# Mutations in an antibody Fv directed at a DUF465 protein

The target is a bacterial DUF465 domain-containing protein, possibly a single domain of it. The site combines an N-terminal helix and its following loop with the C-terminal helix and tail.

Target: MDQRERELMEKYAPQDEELRTLQGEHALYGKQLEKLESKPYRTPAEDMQVKQLKKQKLEAKTKLVAILERYAREA

Starting Fv: VH: QVQLVQSGAEVKKPGSSVKVSCKASGGSFNSGGLSWVRQAPGQGLEWMGGIIIKINNTNYAQKFQGRVTITADESTSTAYMELSSLRSEDTAVYYCARRAREVYGYLFWGQGTLVTVSS VL: DIQMTQSPSSLSASVGDRVTITCRASQSIGSYLNWYQQKPGKAPKLLIYAASSLASGVPSRFSGSGSGTDFTLTISSLQPEDFATYYCQQYDDKPFTFGQGTKVEIK

Backbone model:
């Protein structure tokens, strides 16, 4: 998370449950990926799971950033 | 259609406070922000601050930090701006303004409220 | 705070003239710039948002261009009703500061 994103989260996340949920989801997917990607070998099912988790992590981040940037230019 | 109607003109003494209201109609009150902009006689526009109504998040220009309070009442669709410790240089017309959701400029403006600060 | 500087501060022009007003930001603001028209005793009216997008109901003789730090409002053929003061405003970062204004007078 870059400095701008961190600053915007500090401003808006205390007052927005969706932002806090997306931050939690992004962090959770990241932890799950770390566990799978630390393995020396993965099954085909685990490789599929890595692809899905990367997609979910990116989707959560994209949505989070869109909400933050909307608030930054709101009001 | 969105309309913003402000409270009437006020004459205040230095050191007092003023609270200006802005009643919104014809749209979703909590679906965006509302800002306050003032204009001293013969001068330009000055952004004071605003509120993101849905999350009750305010932001104030540093010049007014500590003297301005912006609030919103969803039940009456009314926003308020209160300016304390008034000085003669606070004499101005005060506007409330709103963006439409997909237009980032202030499309909707109140009629303005003249606040005169004199001894 | 982002400083917005308009040029010129005032101008006189004839009906039918092409009028150009510039606005310079103290740092890059991307395309996050509005233009307003204000007549005496009236609230400002939005003309242009996002640097170049024409607001609904605004005559096509008004146009905006630019990005980054340098922006231009153009009136292609000045009309008598265009006698007003024009303001730019950035909305890239709060506080959403305005330029000092450009007064357009009809000769």
């Amino acid at each position: 998370m870059d400095q701008r994103e961190r600053e915007l989260m500090e401003k808006y996340a205390p007052q927005d449950e969706e932002l806090r949920t997306l931050q939690g989801e992004h962090a959770l997917y990241g932890k799950q990926l770390e566990k799978l990607e630390s393995k020396p070998y993965r099954t085909p099912a685990e490789d599929m799971q890595v692809k899905q988790l990367k997609k979910q992590k990116l989707e959560a981040k994209t949505k989070l950033v869109a909400i933050l940037e909307r608030y930054a230019r709101e009001a | 259609q969105v309309q913003l109607v402000q409270s009437g003109a006020e004459v205040k003494k230095p050191g007092s406070s003023v609270k200006v209201s802005c009643k919104a109609s014809g749209g979703s009150f909590n679906s965006g922000g509302l800002s306050w902009v003032r204009q001293a006689p013969g001068q330009g526009l000055e952004w004071m601050g605003g509120i993101i109504i849905k999350i009750n998040n305010t932001n104030y220009a540093q010049k007014f930090q500590g003297r301005v309070t912006i609030t919103a009442d969803e039940s009456t669709s009314t926003a308020y701006m209160e300016l304390s410790s008034l000085r003669s240089e606070d004499t101005a017309v005060y506007y409330c303004a709103r963006r439409a959701r997909e237009v980032y400029g202030y499309l909707f403006w109140g009629q303005g409220t003249l606040v005169t600060v004199s001894s | 705070d982002i400083q917005m500087t308009q040029s010129p501060s005032s101008l006189s022009a004839s009906v039918g003239d092409r009028v150009t007003i510039t606005c310079r930001a103290s740092q890059s603001i991307g395309s996050y710039l509005n233009w307003y028209q204000q007549k005496p005793g009236k609230a400002p009216k939005l003309l242009i948002y996002a640097a170049s997008s024409l607001a609904s109901g605004v005559p096509s003789r008004f146009s905006g261009s630019g990005s980054g730090t340098d922006f231009t409002l153009t009136i292609s053929s000045l009309q008598p009703e265009d006698f007003a003061t024009y303001y730019c405003q950035q909305y890239d970062d709060k506080p959403f500061t305005f330029g000092q204004g450009t007064k357009v007078e009809i000769k």

All structures and binding outcomes here are computed predictions, not experimental measurements. Numbering runs sequentially along each chain, without an antibody numbering scheme. Binder residues are marked heavy or light, and unmarked residues belong to the target. Each mutant is built on and compared with the reference, the best design so far.

## 1. Heavy I52W/light Y32E

Heavy I52 (CDR-H2) lies against target Y71 and E74, and light Y32 (CDR-L1) against R73. If we introduce both mutations, the prediction is far looser binding. No reliable complex emerges. Tryptophan may crowd the site, or glutamate may poorly replace a ring beside R73.

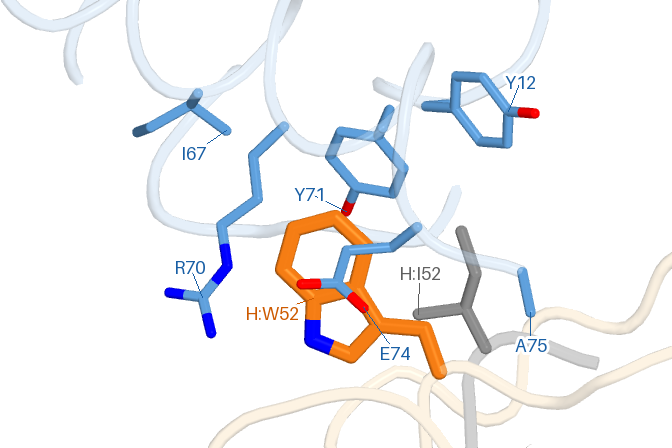
Heavy I52W near target Y12, Y71 and E74, with the old side chain gray, the new one orange and target residues blue. Dashes in these pictures mark polar contacts in a single prediction; a bond that most other predictions lack is treated as absent in the text.

## 2. Light F96Y

Light F96 (CDR-L3) rests against target R73, E74 and the terminal A75. Predicted binding strength for this mutant is far lower than for the reference. Its placement is uncertain, suggesting little room for a hydroxyl on this rigid ring.

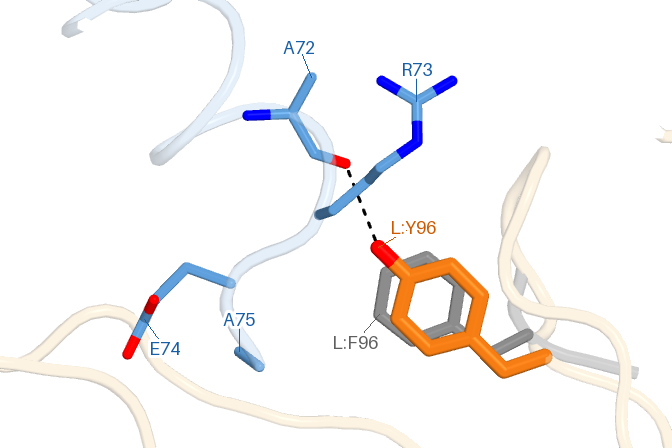
Light F96Y beside target A72 through A75.

## 3. Heavy N57H/R99E

Heavy N57 (CDR-H2) hydrogen-bonds to target Q15 and the K11 backbone and touches Y12, while heavy R99 (CDR-H3) grazes E74. Swapped into the reference, the pair severely impairs predicted binding. No dependable pose remains. Histidine may disrupt the amide's bonds, or glutamate may repel E74.

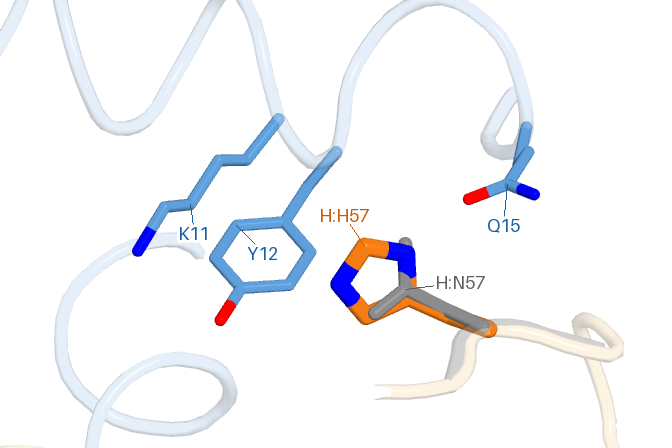
Heavy N57H, overlaid on the earlier pose, near target K11, Y12 and Q15.

## 4. Heavy G33S/light Y32V

Heavy G33 (CDR-H1) bonds through its backbone to target E74, and light Y32 contacts R73. In a word, the prediction for this pair is worse, and by a wide margin. The model cannot place the Fv confidently. Crowding by serine or loss of the ring could be responsible.

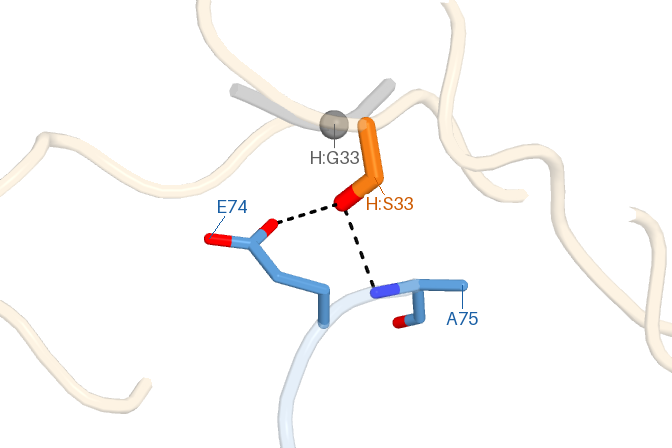
Heavy G33S beside target E74 and A75.

## 5. Heavy R99G

Heavy R99 makes only marginal contact with target E74. As long as R99G is included, the Fv is expected to outbind the reference, and this mutant becomes the new reference.

Glycine has no stable target contact, but heavy Y104 gains packing against R70 and R73, and heavy I52 shifts from E74 to Y12. Hydrogen bonds from heavy G33 to E74 and heavy N57 to K11 disappear. Removing a bulky side chain plausibly lets the neighboring residues settle against the target.

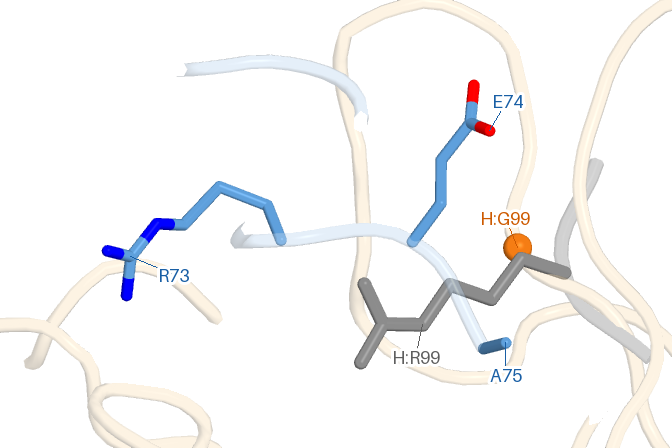
Heavy R99G near target R73, E74 and A75.

## 6. Light Y32G/K94Y

Light Y32 now bonds to target E69 besides touching R73. Light K94 (CDR-L3) bonds to Y12 and the backbones of Y71 and E74. Against the target, this mutant is predicted to perform far worse than the reference. It has no trustworthy pose. Tyrosine probably cannot reproduce lysine's three bonds, although the lost ring may also matter.

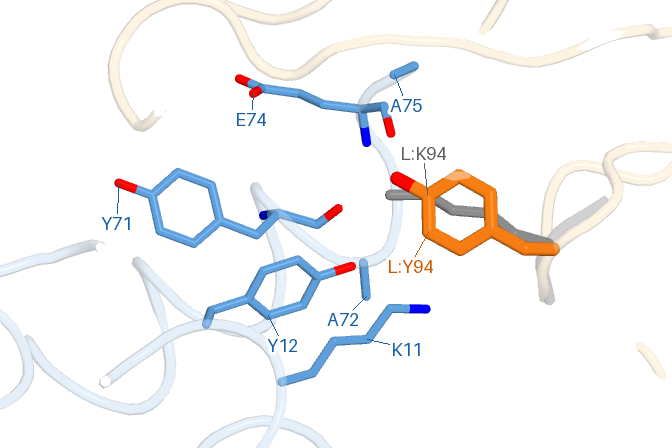
Light K94Y, overlaid on the earlier pose, near target Y12, Y71 and E74.

## 7. Heavy G33Y/Y104F

Heavy G33 skims target E74 and A75, while heavy Y104 (CDR-H3) lies against R70, R73 and E74. With both mutations, we see much looser predicted binding. The complex is no longer well defined. A ring replacing glycine may obstruct the tail, but the missing hydroxyl cannot be ruled out.

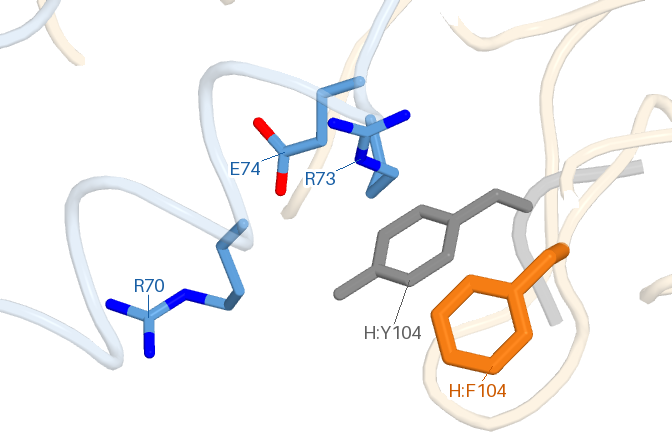
Heavy Y104F, overlaid on the earlier pose, near target R70, R73 and E74.

## 8. Heavy I53V

Heavy I53 (CDR-H2) has no persistent target contact. Computed binding strength for I53V seems level with the reference, which is retained. Valine also makes no lasting contact, which probably explains the tolerance.

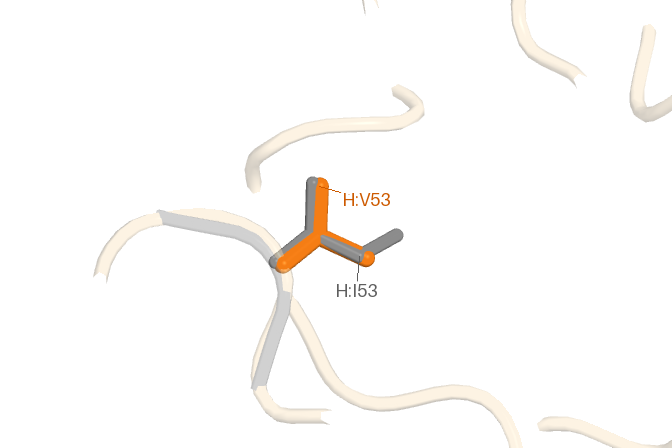
Heavy I53V, with no target residue close enough to draw.

## 9. Heavy I51K/Y106F

Heavy I51 (CDR-H2) brushes target A75, and heavy Y106 (CDR-H3) bonds to its backbone. Swapped into the reference, these mutations impair predicted binding.

Lysine remains peripheral, phenylalanine loses contact with A75, and heavy N56 loses its backbone bond to Q15. The missing hydroxyl is a plausible cause, though lysine could also disturb CDR-H2.

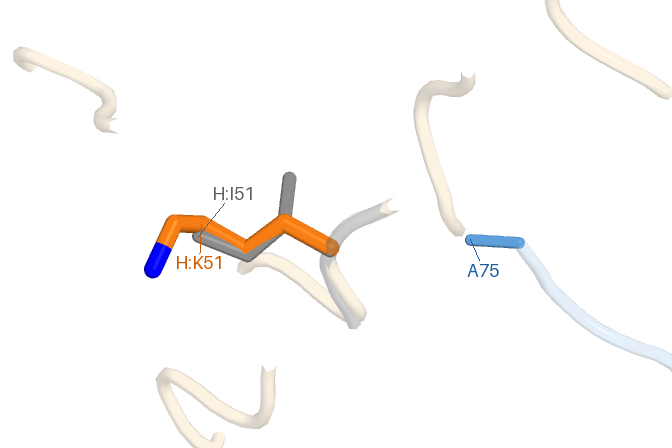
Heavy I51K near target A75.

## 10. Heavy G50I

Heavy G50 (CDR-H2) only just reaches target A75. The predicted verdict on G50I is much worse. No convincing pose is found, perhaps because the branched side chain fills space needed by the target's terminus.

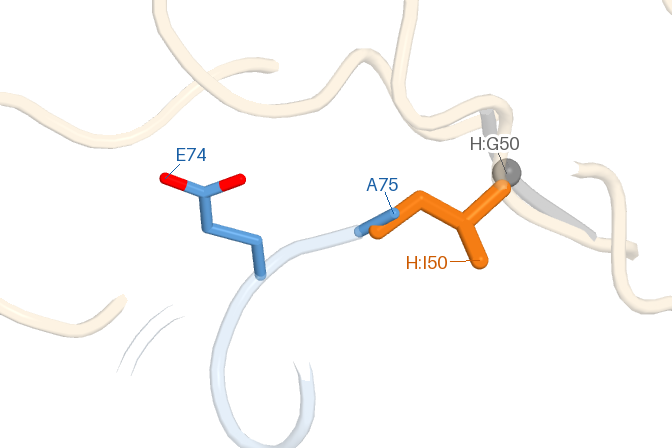
Heavy G50I, overlaid on the earlier pose, beside target E74 and A75.

## 11. Heavy I51L/light F96R

Heavy I51 grazes target A75, and light F96 lies against R73, E74 and A75. With both mutations included, the Fv is predicted to outbind the reference, and it takes over that role.

Leucine stays marginal, whereas arginine bonds to the backbones of A72, R73 and E74. Heavy I52 regains E74 and heavy N57 its K11 bond, while heavy Y104 leaves R70. Flexible arginine seems suited to the exposed carbonyls at the helix end, although this pair does not separate the two contributions.

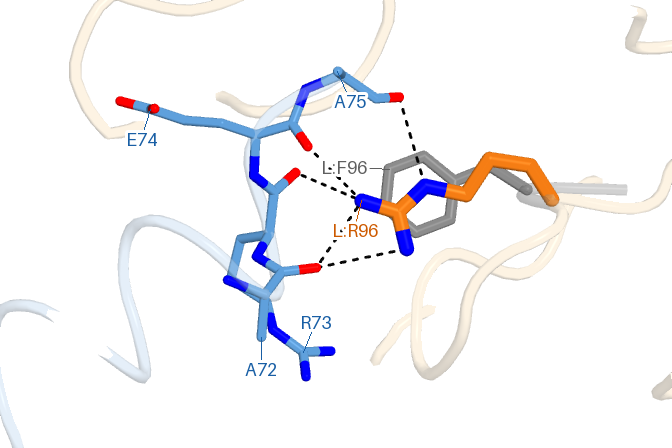
Light F96R beside target A72 through A75.

## 12. Heavy I52V/light R96N

Heavy I52 touches target Y12, Y71 and E74, and light R96 holds three backbone positions. Against the target, this mutant performs far worse than the reference in the prediction.

Valine loses Y12, and asparagine bonds only to the A75 backbone. Heavy N59 gains a bond to K11, but those from heavy N56 to Q15 and light K94 to Y12 vanish. Both replacements may simply be too short.

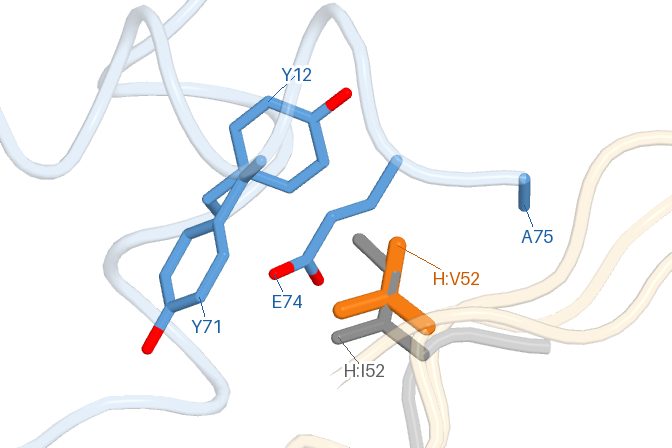
Heavy I52V near target Y12, Y71 and E74.

## 13. Light R96L

Light R96 bonds to the backbones of target A72, R73 and E74. If we introduce leucine alone, predicted binding is far looser.

Leucine merely touches A75. Heavy Y104 returns to R70, but heavy I52 loses E74 and heavy N57 its K11 bond. Leucine offers neither arginine's hydrogen-bond donors nor phenylalanine's broad face, which likely explains the drop.

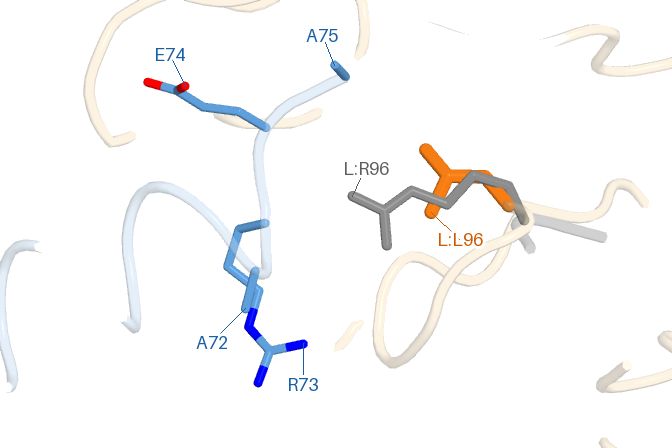
Light R96L beside target A72 through A75.

## 14. Light Y32F

Light Y32 bonds to target E69 and lies against R73. Predicted binding strength for Y32F seems level with the reference, which stays in place. Phenylalanine keeps the R73 contact without the E69 bond, suggesting that the ring matters more than its hydroxyl.

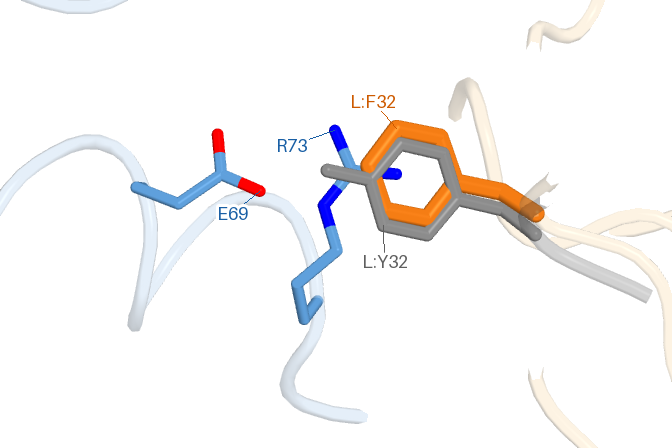
Light Y32F near target E69 and R73.

## 15. Heavy I55F

Heavy I55 (CDR-H2) nestles against target Q15, D16 and Y71. Swapped into the reference, phenylalanine sharply impairs computed binding.

The ring contacts I67, R70 and Y71 instead. Heavy N57 gains Y71 but loses its K11 bond, heavy N56 loses its Q15 bond, and heavy I52 leaves Y12. Light R96 also approaches the similarly charged R73. The larger side chain appears to draw CDR-H2 away from the N-terminal segment.

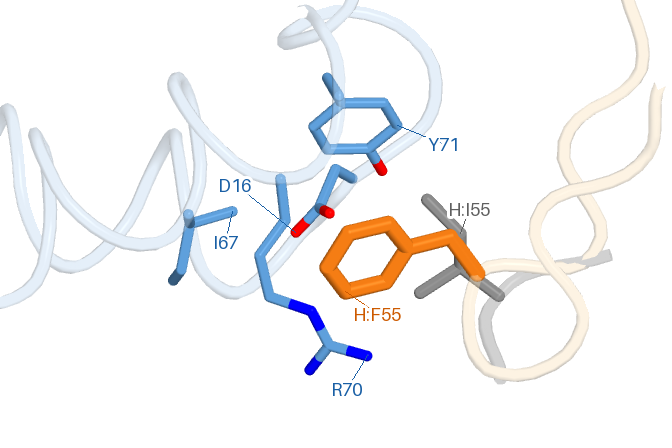
Heavy I55F, with the old binder overlaid on the new pose, near target D16, I67, R70 and Y71.

## 16. Light Y91H

Light Y91 (CDR-L3) lies against target R73 and bonds to it through its own backbone. Summed up in a word, the prediction for Y91H is worse.

Histidine still touches R73 and bonds to the R73 backbone. Heavy Y106 gains packing with A75 and light R96 with R73, while heavy Y104 loses E74. These contacts do not clearly explain the decline.

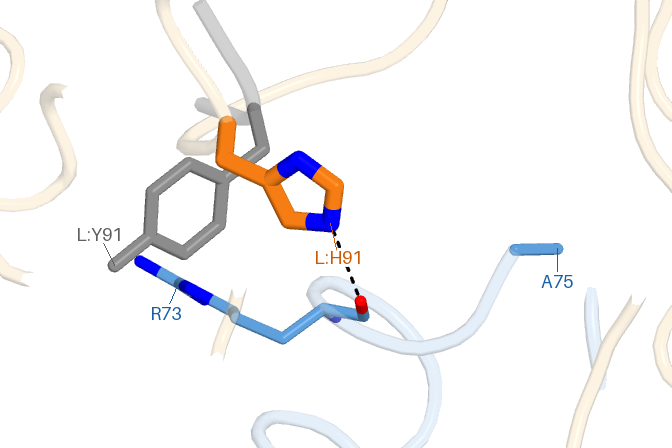
Light Y91H near target R73 and A75.

## The best design and what the target favors

The best design carries heavy I51L/R99G and light F96R. It has a confidently modelled interface and is predicted to bind far better than the starting Fv.

Final Fv: VH: QVQLVQSGAEVKKPGSSVKVSCKASGGSFNSGGLSWVRQAPGQGLEWMGGLIIKINNTNYAQKFQGRVTITADESTSTAYMELSSLRSEDTAVYYCARGAREVYGYLFWGQGTLVTVSS VL: DIQMTQSPSSLSASVGDRVTITCRASQSIGSYLNWYQQKPGKAPKLLIYAASSLASGVPSRFSGSGSGTDFTLTISSLQPEDFATYYCQQYDDKPRTFGQGTKVEIK

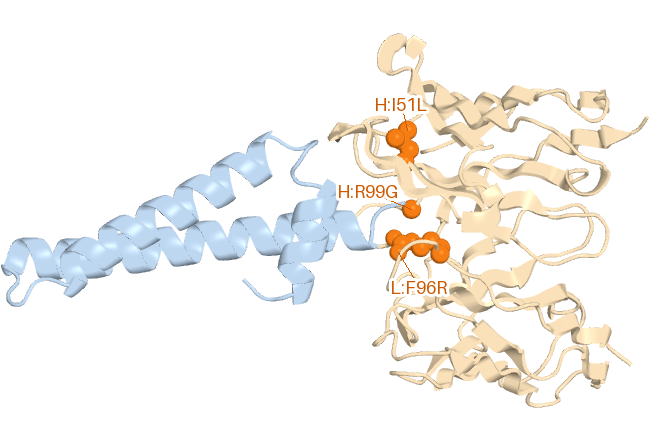
The whole final complex, with the target pale blue, the binder pale orange and side chains that differ from the start as orange spheres.

The predictions favor hydrogen-bond donors around the target's C-terminal backbone. Long, positive light K94 and R96 reach Y71 through E74, while the hydroxyls of heavy S35 and Y106 hold A75. Target R73 is met by acidic light D92 and the rings of light Y32, light Y91 and heavy Y104. Phenylalanine serves equally well at light 32, but tyrosine is preferred to histidine at light 91.

Across Y12, Q15 and Y71, the predictions favor medium-sized aliphatic residues, heavy I52 and I55, with heavy N56 and N57 supplying hydrogen bonds. Near the tail, glycine is preferred at heavy 50 and 99, and probably at heavy 33, which is changed only in pairs. The substitutions to avoid are bulk at heavy 50 or 55, leucine or tyrosine at light 96, and, less certainly, any that remove the donors holding the target's terminus.